# Nanobody design against a Polaribacter thioredoxin domain-containing protein

Target, the thioredoxin domain-containing protein from Polaribacter: MAMKKQILMFVIVFNSLITSYAQNNPVPEYLENNTFSKELLSFKMTNLEGKVVSLGEVLELHKGKKVVIDFWASWCRDCILDVPAAKKLKRKTINTDYVYISLDKDIERWKRAITYWKIKGDHYYIKEGWENELSKYVDLDWIPRYIVLDEAGVIKLPKALKISDKEIKEIVD

Starting nanobody (both chains numbered sequentially): DVQLQESGGGLVQAGGSLRLSCAASGSDISDYHSGWWRQAPGKEREFVARISKTGRTKLADSVKGRFTISIDSAENTLALQMNRLKPEDTAVYYCFAMDDGMYWGQGTQVTVSS

Predicted structure:
């Protein structure tokens, strides 16, 4: 059995004859376990009524349903352009919940955009905007960003940038 | 609000290098998540690179290892260093800045000849 293995195989046990610090960097928990970490479940968001809730409370509310998480903002043109396609998908996916997480810092602009565009779903915002622990955890590089969960809260699709992405439909339809 | 103006585009031979600059005015570019998109004729626009307000960088897989994004705080500019250029990198390059709003430059043409 060849021991040159660590480049081609993940060797977690330190019984290797060759030490490689660059290859020992852990895979981020988000990617490895397809879950949000326990620490992240305490992450705080604010709902439309101004109540602070945790990510864990939000995920629990939606257990038993597939979930599309939508990271967006009212100032995001690409996010708004996705609204018609999102409405079409929602009509086909009665057993899927849509959770919106906004990066808006202007709360009144955020609320007006939800009303104007008739964006139905479960709505939250992150008061810190872009720089926060949830955005860091999911490696948020652009919006809109979609994450799809199964009925148990397991991440089935960690990243899509369009609601019309075929992989979203394959999971939720 | 911030205003953005790109410069540094041009014609370059494959394998060559270019440095794009995005001059910001009206606000400090370091207060924004900023970066670059590109659009080739007849194609959808494509993400190229982003630098966060805390200096974290992200590059598209197609340019990773060849391009570097940075901010020059003294000049209030965002830069894209492009090395080992390929004909496929030919596009109009647009800088952007976003925080509680989104702002775009006018674009600069990069043409890579074979």
């Amino acid at each position: 059995m060849a021991m040159k293995k660590q480049i081609l195989m993940f060797v977690i046990v330190f019984n290797s004859l060759i030490t490689s610090y660059a290859q020992n960097n852990p895979v981020p928990e988000y990617l490895e376990n397809n879950t949000f970490s326990k620490e992240l479940l305490s992450f705080k968001m604010t709902n439309l009524e101004g109540k602070v809730v945790s990510l864990g409370e939000v995920l629990e509310l939606h257990k038993g349903k597939k979930v599309v998480i939508d990271f967006w903002a009212s100032w995001c043109r690409d996010c708004i352009l996705d609204v018609p396609a999102a409405k079409k998908l929602k009509r086909k996916t009665i057993n899927t919940d849509y959770v919106y997480i906004s990066l808006d810092k202007d709360i009144e602009r955020w609320k007006r955009a939800i009303t104007y565009w008739k964006i139905k779903g479960d709505h939250y915002y992150i008061k810190e905007g872009w720089e926060n622990e949830l955005s860091k955890y999911v490696d948020l590089d652009w919006i809109p960003r979609y994450i799809v969960l199964d009925e148990a809260g397991v991440i089935k699709l960690p990243k899509a940038l369009k609601i019309s992405d075929k992989e979203i439909k394959e999971i939720v339809d | 609000d911030v205003q953005l103006q790109e410069s540094g585009g041009g014609l370059v031979q494959a394998g060559g290098s270019l440095r794009l600059s995005c001059a910001a005015s009206g606000s400090d570019i370091s207060d924004y998540h900023s970066g670059w998109w590109r659009q080739a004729p007849g194609k959808e626009r494509e993400f190229v690179a982003r630098i966060s307000k805390t200096g974290r960088t992200k590059l598209a897989d197609s340019v990773k290892g060849r391009f570097t994004i940075s901010i020059d705080s003294a000049e209030n500019t965002l830069a894209l260093q492009m090395n080992r250029l390929k004909p496929e990198d030919t596009a109009v390059y647009y800088c952007f800045a976003m925080d509680d709003g989104m702002y775009w430059g006018q674009g600069t043409q990069v043409t890579v000849s074979s």

All structures and binding outcomes here were predicted by computer, not measured.

## Step 1: F96W/D100E/M102Y

In the binder's CDR3, Phe96 lay against target Trp142, Met102 touched Trp75 and Trp142, and Asp100 hydrogen-bonded to Trp75 and the Lys105 backbone. The variant underperformed badly in silico, so the starting design remained the incumbent. No reliable binding mode emerged; larger side chains may have crowded the target's tryptophans.

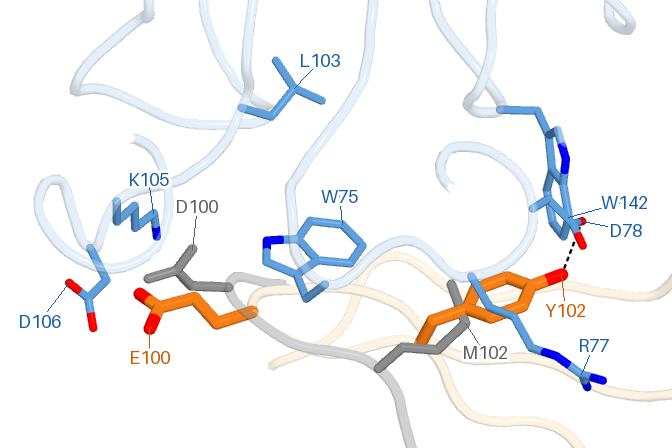
D100E and M102Y near target Trp75, Lys105 and Trp142, with old side chains gray, new ones orange and target residues blue. Only one of the repeated predictions is pictured each time, with dashes for its possible hydrogen bonds; the description keeps to bonds found in a majority of the models.

## Step 2: S52T/M98I

CDR2 Ser52 grazed target Glu131, while CDR3 Met98 rested against Trp75, Trp130 and Trp142. The modelled interface improved, and this variant became the incumbent. Both replacements kept the same partners, so the contacts leave the gain unexplained, although a less flexible isoleucine might suit this aromatic cluster.

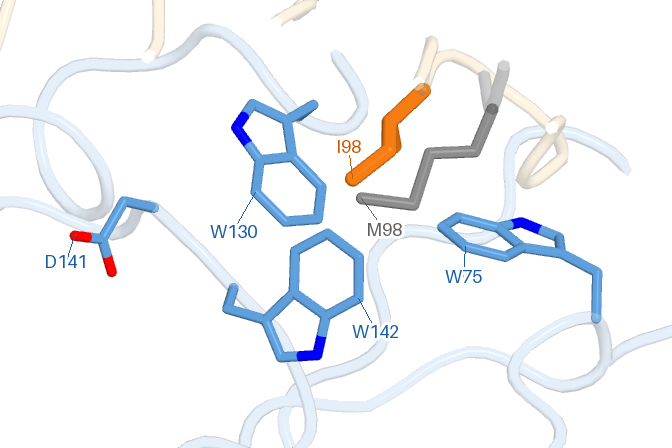
M98I among target Trp75, Trp130 and Trp142.

## Step 3: R50K/T54N

In CDR2, Arg50 formed a salt bridge with target Asp139 and leaned on Asp141; Thr54 had no stable partner. The pair ranked worse and was discarded. Lys50 kept the bridge but traded Asp141 for the Leu140 backbone, Asn54 brushed Glu131, and the binder shifted. Arginine's broad guanidinium group may fit this acidic loop better.

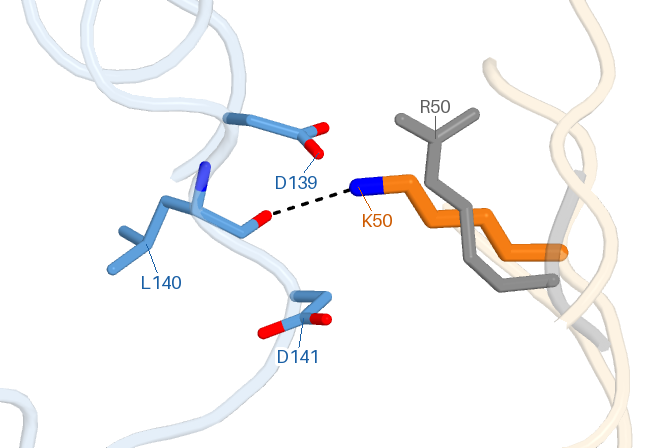
R50K beside target Asp139, Leu140 and Asp141.

## Step 4: H33N/F96T/M102Q

CDR1 His33 hydrogen-bonded to target Trp130 and the Asp141 backbone. Phe96 and Met102 both touched target Trp142, and Met102 also met Trp75. The combination outperformed the incumbent in silico and replaced it.

In a shifted pose, Asn33 lay against target Asp141 and Thr96 still touched Trp142. Gln102 hydrogen-bonded to the Asp78 side chain and the backbones of Arg77, Asp78 and Ile143. An amide can donate and accept hydrogen bonds, as methionine scarcely can, and the smaller threonine perhaps made room for it. Their separate contributions were not isolated.

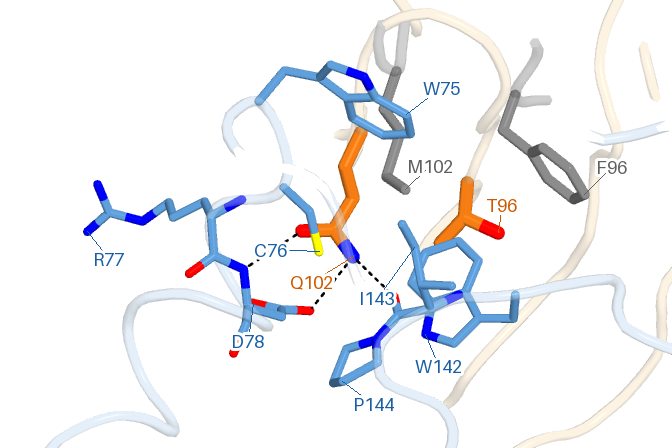
M102Q and F96T near target Arg77, Asp78, Trp142 and Ile143.

## Step 5: T54I/T96S/G101S

Binder Thr54 lacked a stable contact, Thr96 touched target Trp142, and Gly101 skimmed Trp75. These changes were predicted to be severely damaging and were dropped. Their own contacts were unchanged, but binder Gln102 lost Trp142 and its bond to Ile143. Removing threonine's methyl group or restricting the glycine may have unsettled CDR3.

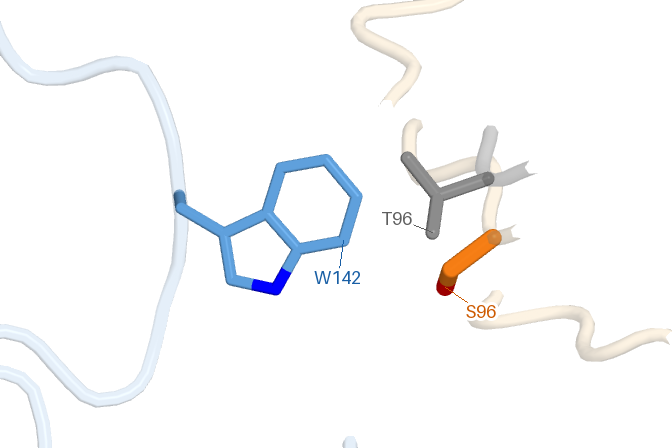
T96S beside target Trp142.

## Step 6: N33H/T96F/D99E

Binder Asn33 bonded to the target's Asp141 backbone, Thr96 met Trp142, and the backbone of CDR3 Asp99 bonded to Trp130. The modelled interface deteriorated sharply, leaving the incumbent in place. His33 returned to Trp130 and Glu99 paired with Lys105, but the binder moved, breaking its salt bridges from Arg50 to Asp141 and Arg56 to Asp139. The new pairings apparently could not compensate.

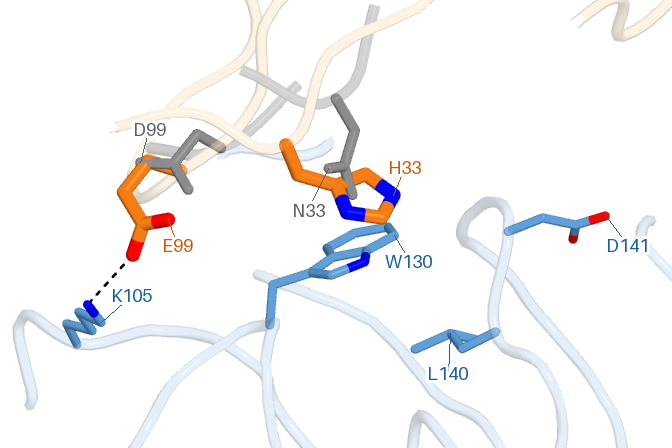
N33H and D99E near target Lys105, Trp130 and Asp141.

## Step 7: T96F/A97I/D99I

Binder Thr96 contacted target Trp142, Ala97 only grazed it, and Asp99 held Trp130 through its backbone. Ranking far worse, the variant was rejected. It had no dependable pose, possibly because the added bulk distorted CDR3.

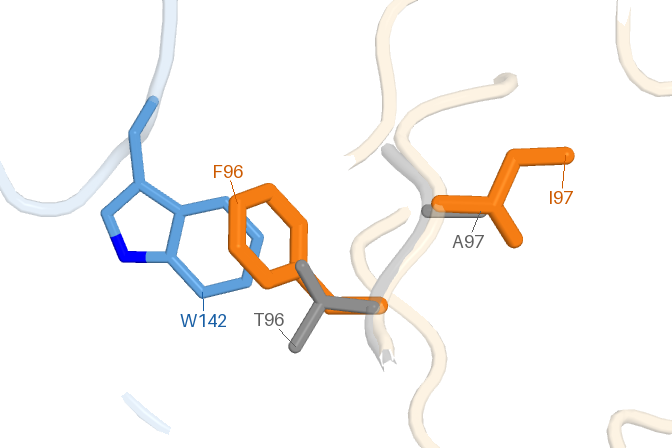
T96F and A97I beside target Trp142.

## Step 8: D99S/Q102S

Binder Asp99 supplied a backbone bond to target Trp130, and Gln102 bonded to Arg77, Asp78 and Ile143. A large predicted loss ruled this pair out. Ser99 preserved the backbone bond, whereas Ser102 merely brushed Trp75, and binder Trp104 lost its bond to Asp78. Serine is probably too short to reach glutamine's partners.

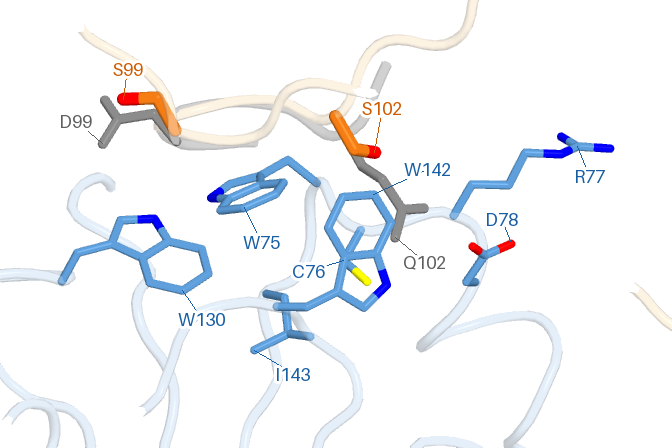
Q102S and D99S near target Arg77, Asp78, Trp130 and Ile143.

## Step 9: N33H/I98D/D99N

Binder Asn33 adjoined target Asp141, Ile98 sat among the tryptophans, and Asp99 bonded to Trp130. The incumbent survived, as the variant heavily underperformed in silico. No convincing complex was predicted. Burying a carboxylate among aromatic rings at position 98 is a plausible cause.

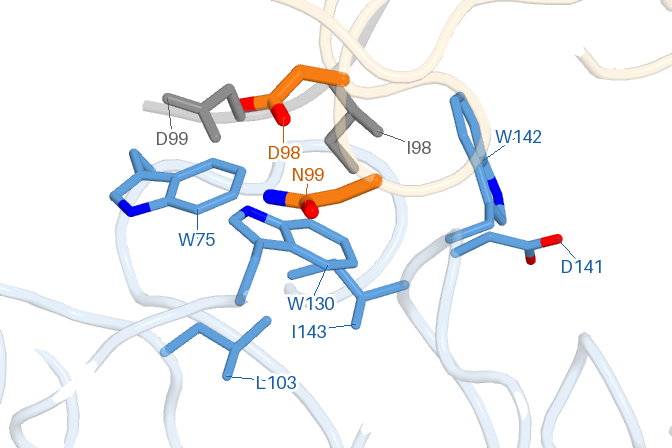
I98D and D99N near target Trp75, Trp130 and Trp142.

## Step 10: T96F/I98M/Q102M

These changes restored starting residues where Thr96 touched target Trp142, Ile98 met the tryptophan cluster, and Gln102 bonded around Asp78. The result ranked much worse and was not kept. The pose moved, Met98 missed Trp75, and Met102 lay on Trp75 and Trp142 without hydrogen bonds. Nonpolar contact seemed a poor substitute for glutamine's network.

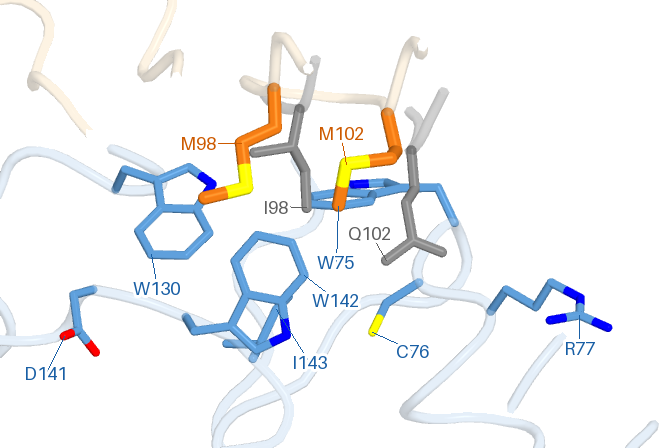
Q102M and I98M near target Trp75, Arg77, Trp130 and Trp142.

## Step 11: K53L/K58G/D99Y

In CDR2, Lys53 lay against target Glu131, and Lys58 paired with Asp139 but sat near the like-charged Lys159. Asp99 offered only its backbone bond to Trp130. The changes were predicted to be advantageous, giving a new incumbent.

Tyr99 rested on target Trp130 and Glu131 and hydrogen-bonded to the latter. Leu53 kept the Glu131 contact, and Gly58 grazed Pro26. Tyrosine's ring and hydroxyl plausibly suit this mixed aromatic and acidic patch. Removing Lys58 may also have eased repulsion, although binder Arg50 now approached Lys159.

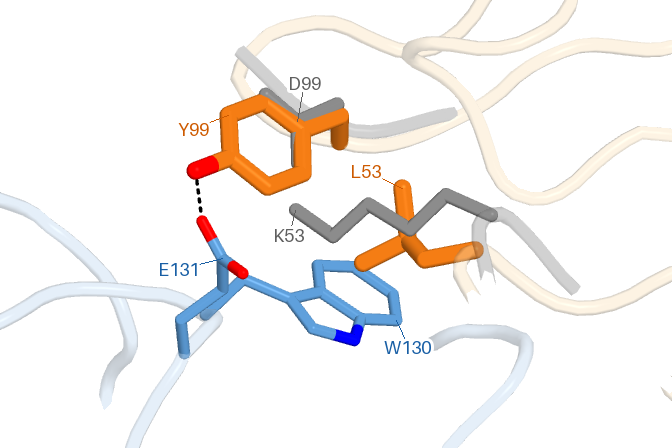
D99Y and K53L beside target Trp130 and Glu131.

## Step 12: G58K/T96F

Binder Gly58 lightly touched target Pro26, and Thr96 lay against Trp142. The pair was set aside after the modelled interface deteriorated greatly. Lys58 only skimmed Asp139 and Lys159, while Phe96 stayed on Trp142. The binder shifted, and its Gln102 lost the bonds to Arg77 and Ile143. Because Lys58 had coexisted with those bonds earlier, phenylalanine's bulk is the likelier cause.

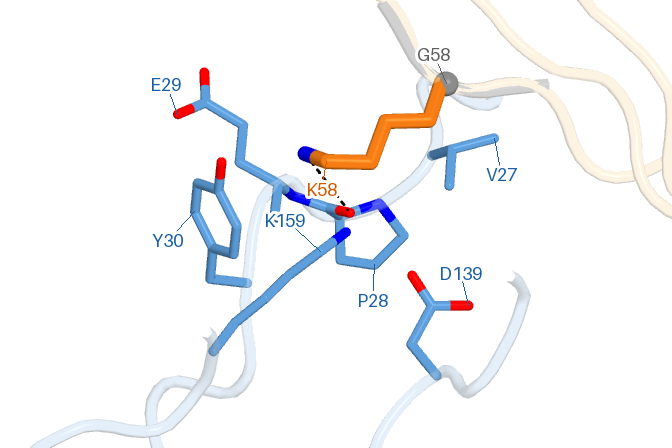
G58K near target Asp139 and Lys159.

## Step 13: R50I/R56G/I98V

In CDR2, Arg50 formed salt bridges with target Asp139 and Asp141, and Arg56 with Asp139; Ile98 occupied the tryptophan cluster. This set ranked far below the incumbent, which stood. Val98 kept its partners and Ile50 touched Asp141 and Trp142, but Gly56 made no lasting contact. Losing the positive charges facing the acidic loop probably mattered most.

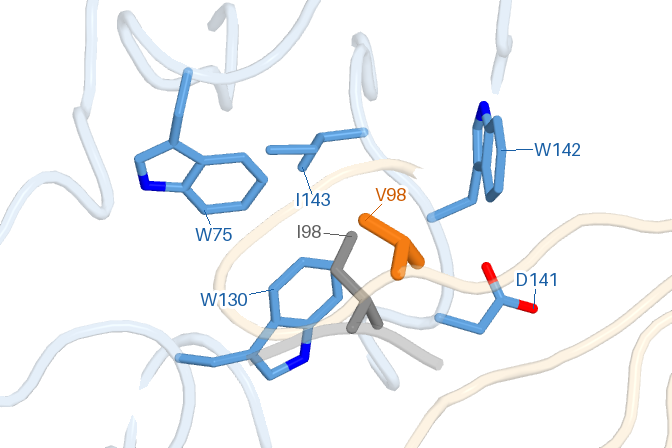
I98V among target Trp75, Trp130 and Trp142.

## Step 14: Y99F/Q102D

Binder Tyr99 hydrogen-bonded to target Glu131, and Gln102 to Arg77, Asp78 and Ile143. Predicted to be highly damaging, the changes were abandoned. The binder found no reliable placement. Phenylalanine lacks the hydroxyl, and aspartate would bring a shorter, negative side chain toward Asp78; either could have contributed.

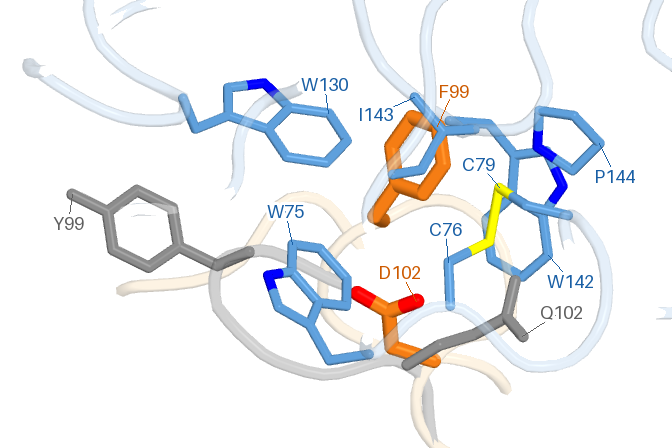
Q102D and Y99F near target Trp75, Trp130, Trp142 and Ile143.

## Step 15: R50K/R56K/G101I

Binder Arg50 and Arg56 both paired with target Asp139, and Gly101 grazed Trp75. In silico the variant underperformed by a wide margin and went no further. Lys50 retained its salt bridges and Ile101 still only grazed Trp75, but Lys56 lost its partner. The pose shifted, costing binder Glu44 its bridge to Lys162 and Gln102 its bond to Arg77. Charge alone may not suffice at position 56, or isoleucine may have strained CDR3.

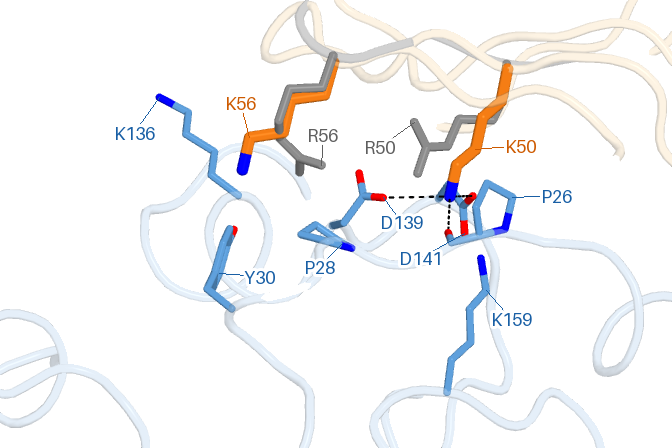
R50K and R56K near target Asp139, Asp141 and Lys159.

## Step 16: L53I/T96F/Q102S

Binder Leu53 leaned on target Glu131, Thr96 touched Trp142, and Gln102 maintained its hydrogen-bond network. The modelled interface deteriorated markedly, so the incumbent was retained. Phe96 kept Trp142, but Ile53 lost Glu131 and Ser102 reached only Trp75. As in step 8, binder Trp104 lost its bond to Asp78, again suggesting that serine is too short.

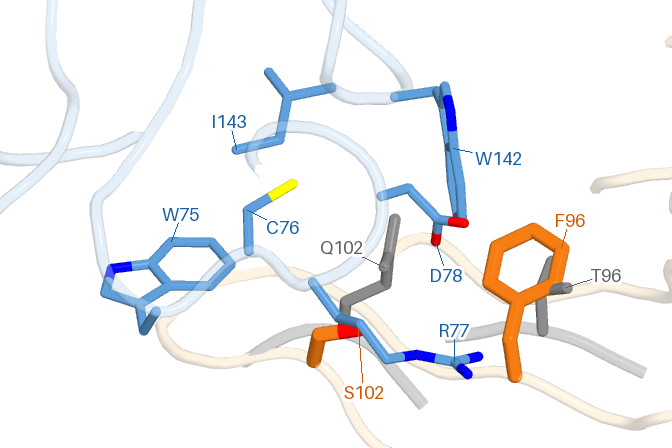
Q102S and T96F near target Arg77, Asp78, Trp142 and Ile143.

## Step 17: L53Q/T96N/D100Y

Binder Leu53 contacted target Glu131, Thr96 met Trp142, and Asp100 just brushed Trp75. The variant ranked far worse and was discarded. Without a trustworthy pose, the cause remained unclear.

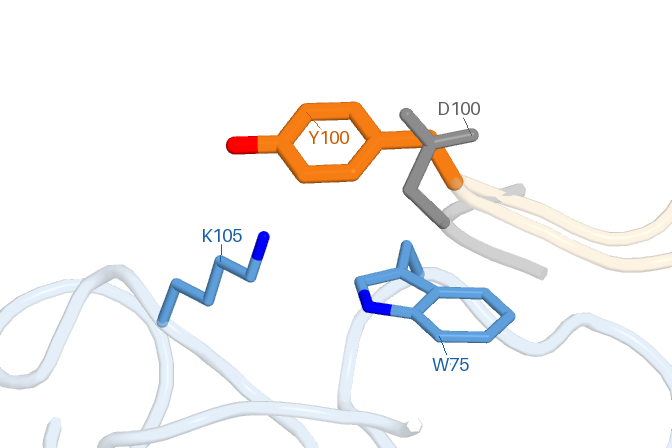
D100Y near target Trp75 and Lys105.

## The resulting design

The best design was the incumbent from step 11, carrying H33N/S52T/K53L/K58G/F96T/M98I/D99Y/M102Q. It ranked far better than the start, and its interface was confidently predicted.

Final sequence: DVQLQESGGGLVQAGGSLRLSCAASGSDISDYNSGWWRQAPGKEREFVARITLTGRTGLADSVKGRFTISIDSAENTLALQMNRLKPEDTAVYYCTAIYDGQYWGQGTQVTVSS

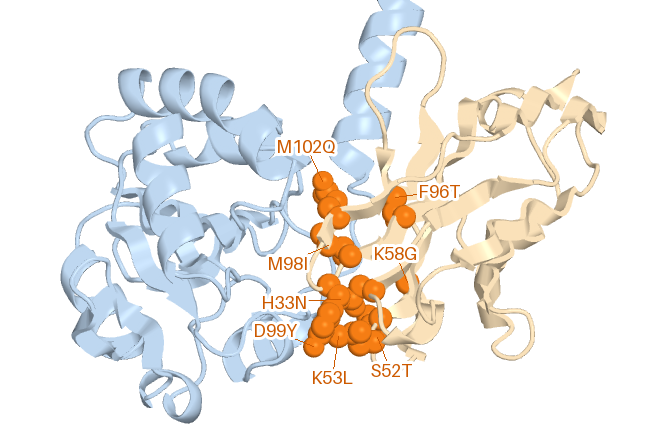
The final complex, with the target pale blue, the binder pale orange and side chains that differ from the start as orange spheres.

## What the predictions favor

The predictions favor a compact, nonpolar side chain such as Ile98 against target Trp75, Trp130 and Trp142, with framework Trp37 and Trp104 and a modestly sized Thr96 also covering Trp142. Position 102 appears to need a long, neutral hydrogen-bonding group, with glutamine reaching target Arg77, Asp78 and Ile143. Tyr99 and Leu53 suit the target's Trp130/Glu131 patch, while Arg50 and Arg56 complement its Asp139/Asp141 loop, where Asn33 also rests.

The predictions discourage replacing Gln102 or these arginines, placing charge at 98, adding a side chain to Gly101, or restoring an aromatic ring at 96 alongside Gln102. Because every step combined changes, these preferences for individual positions remain inferences.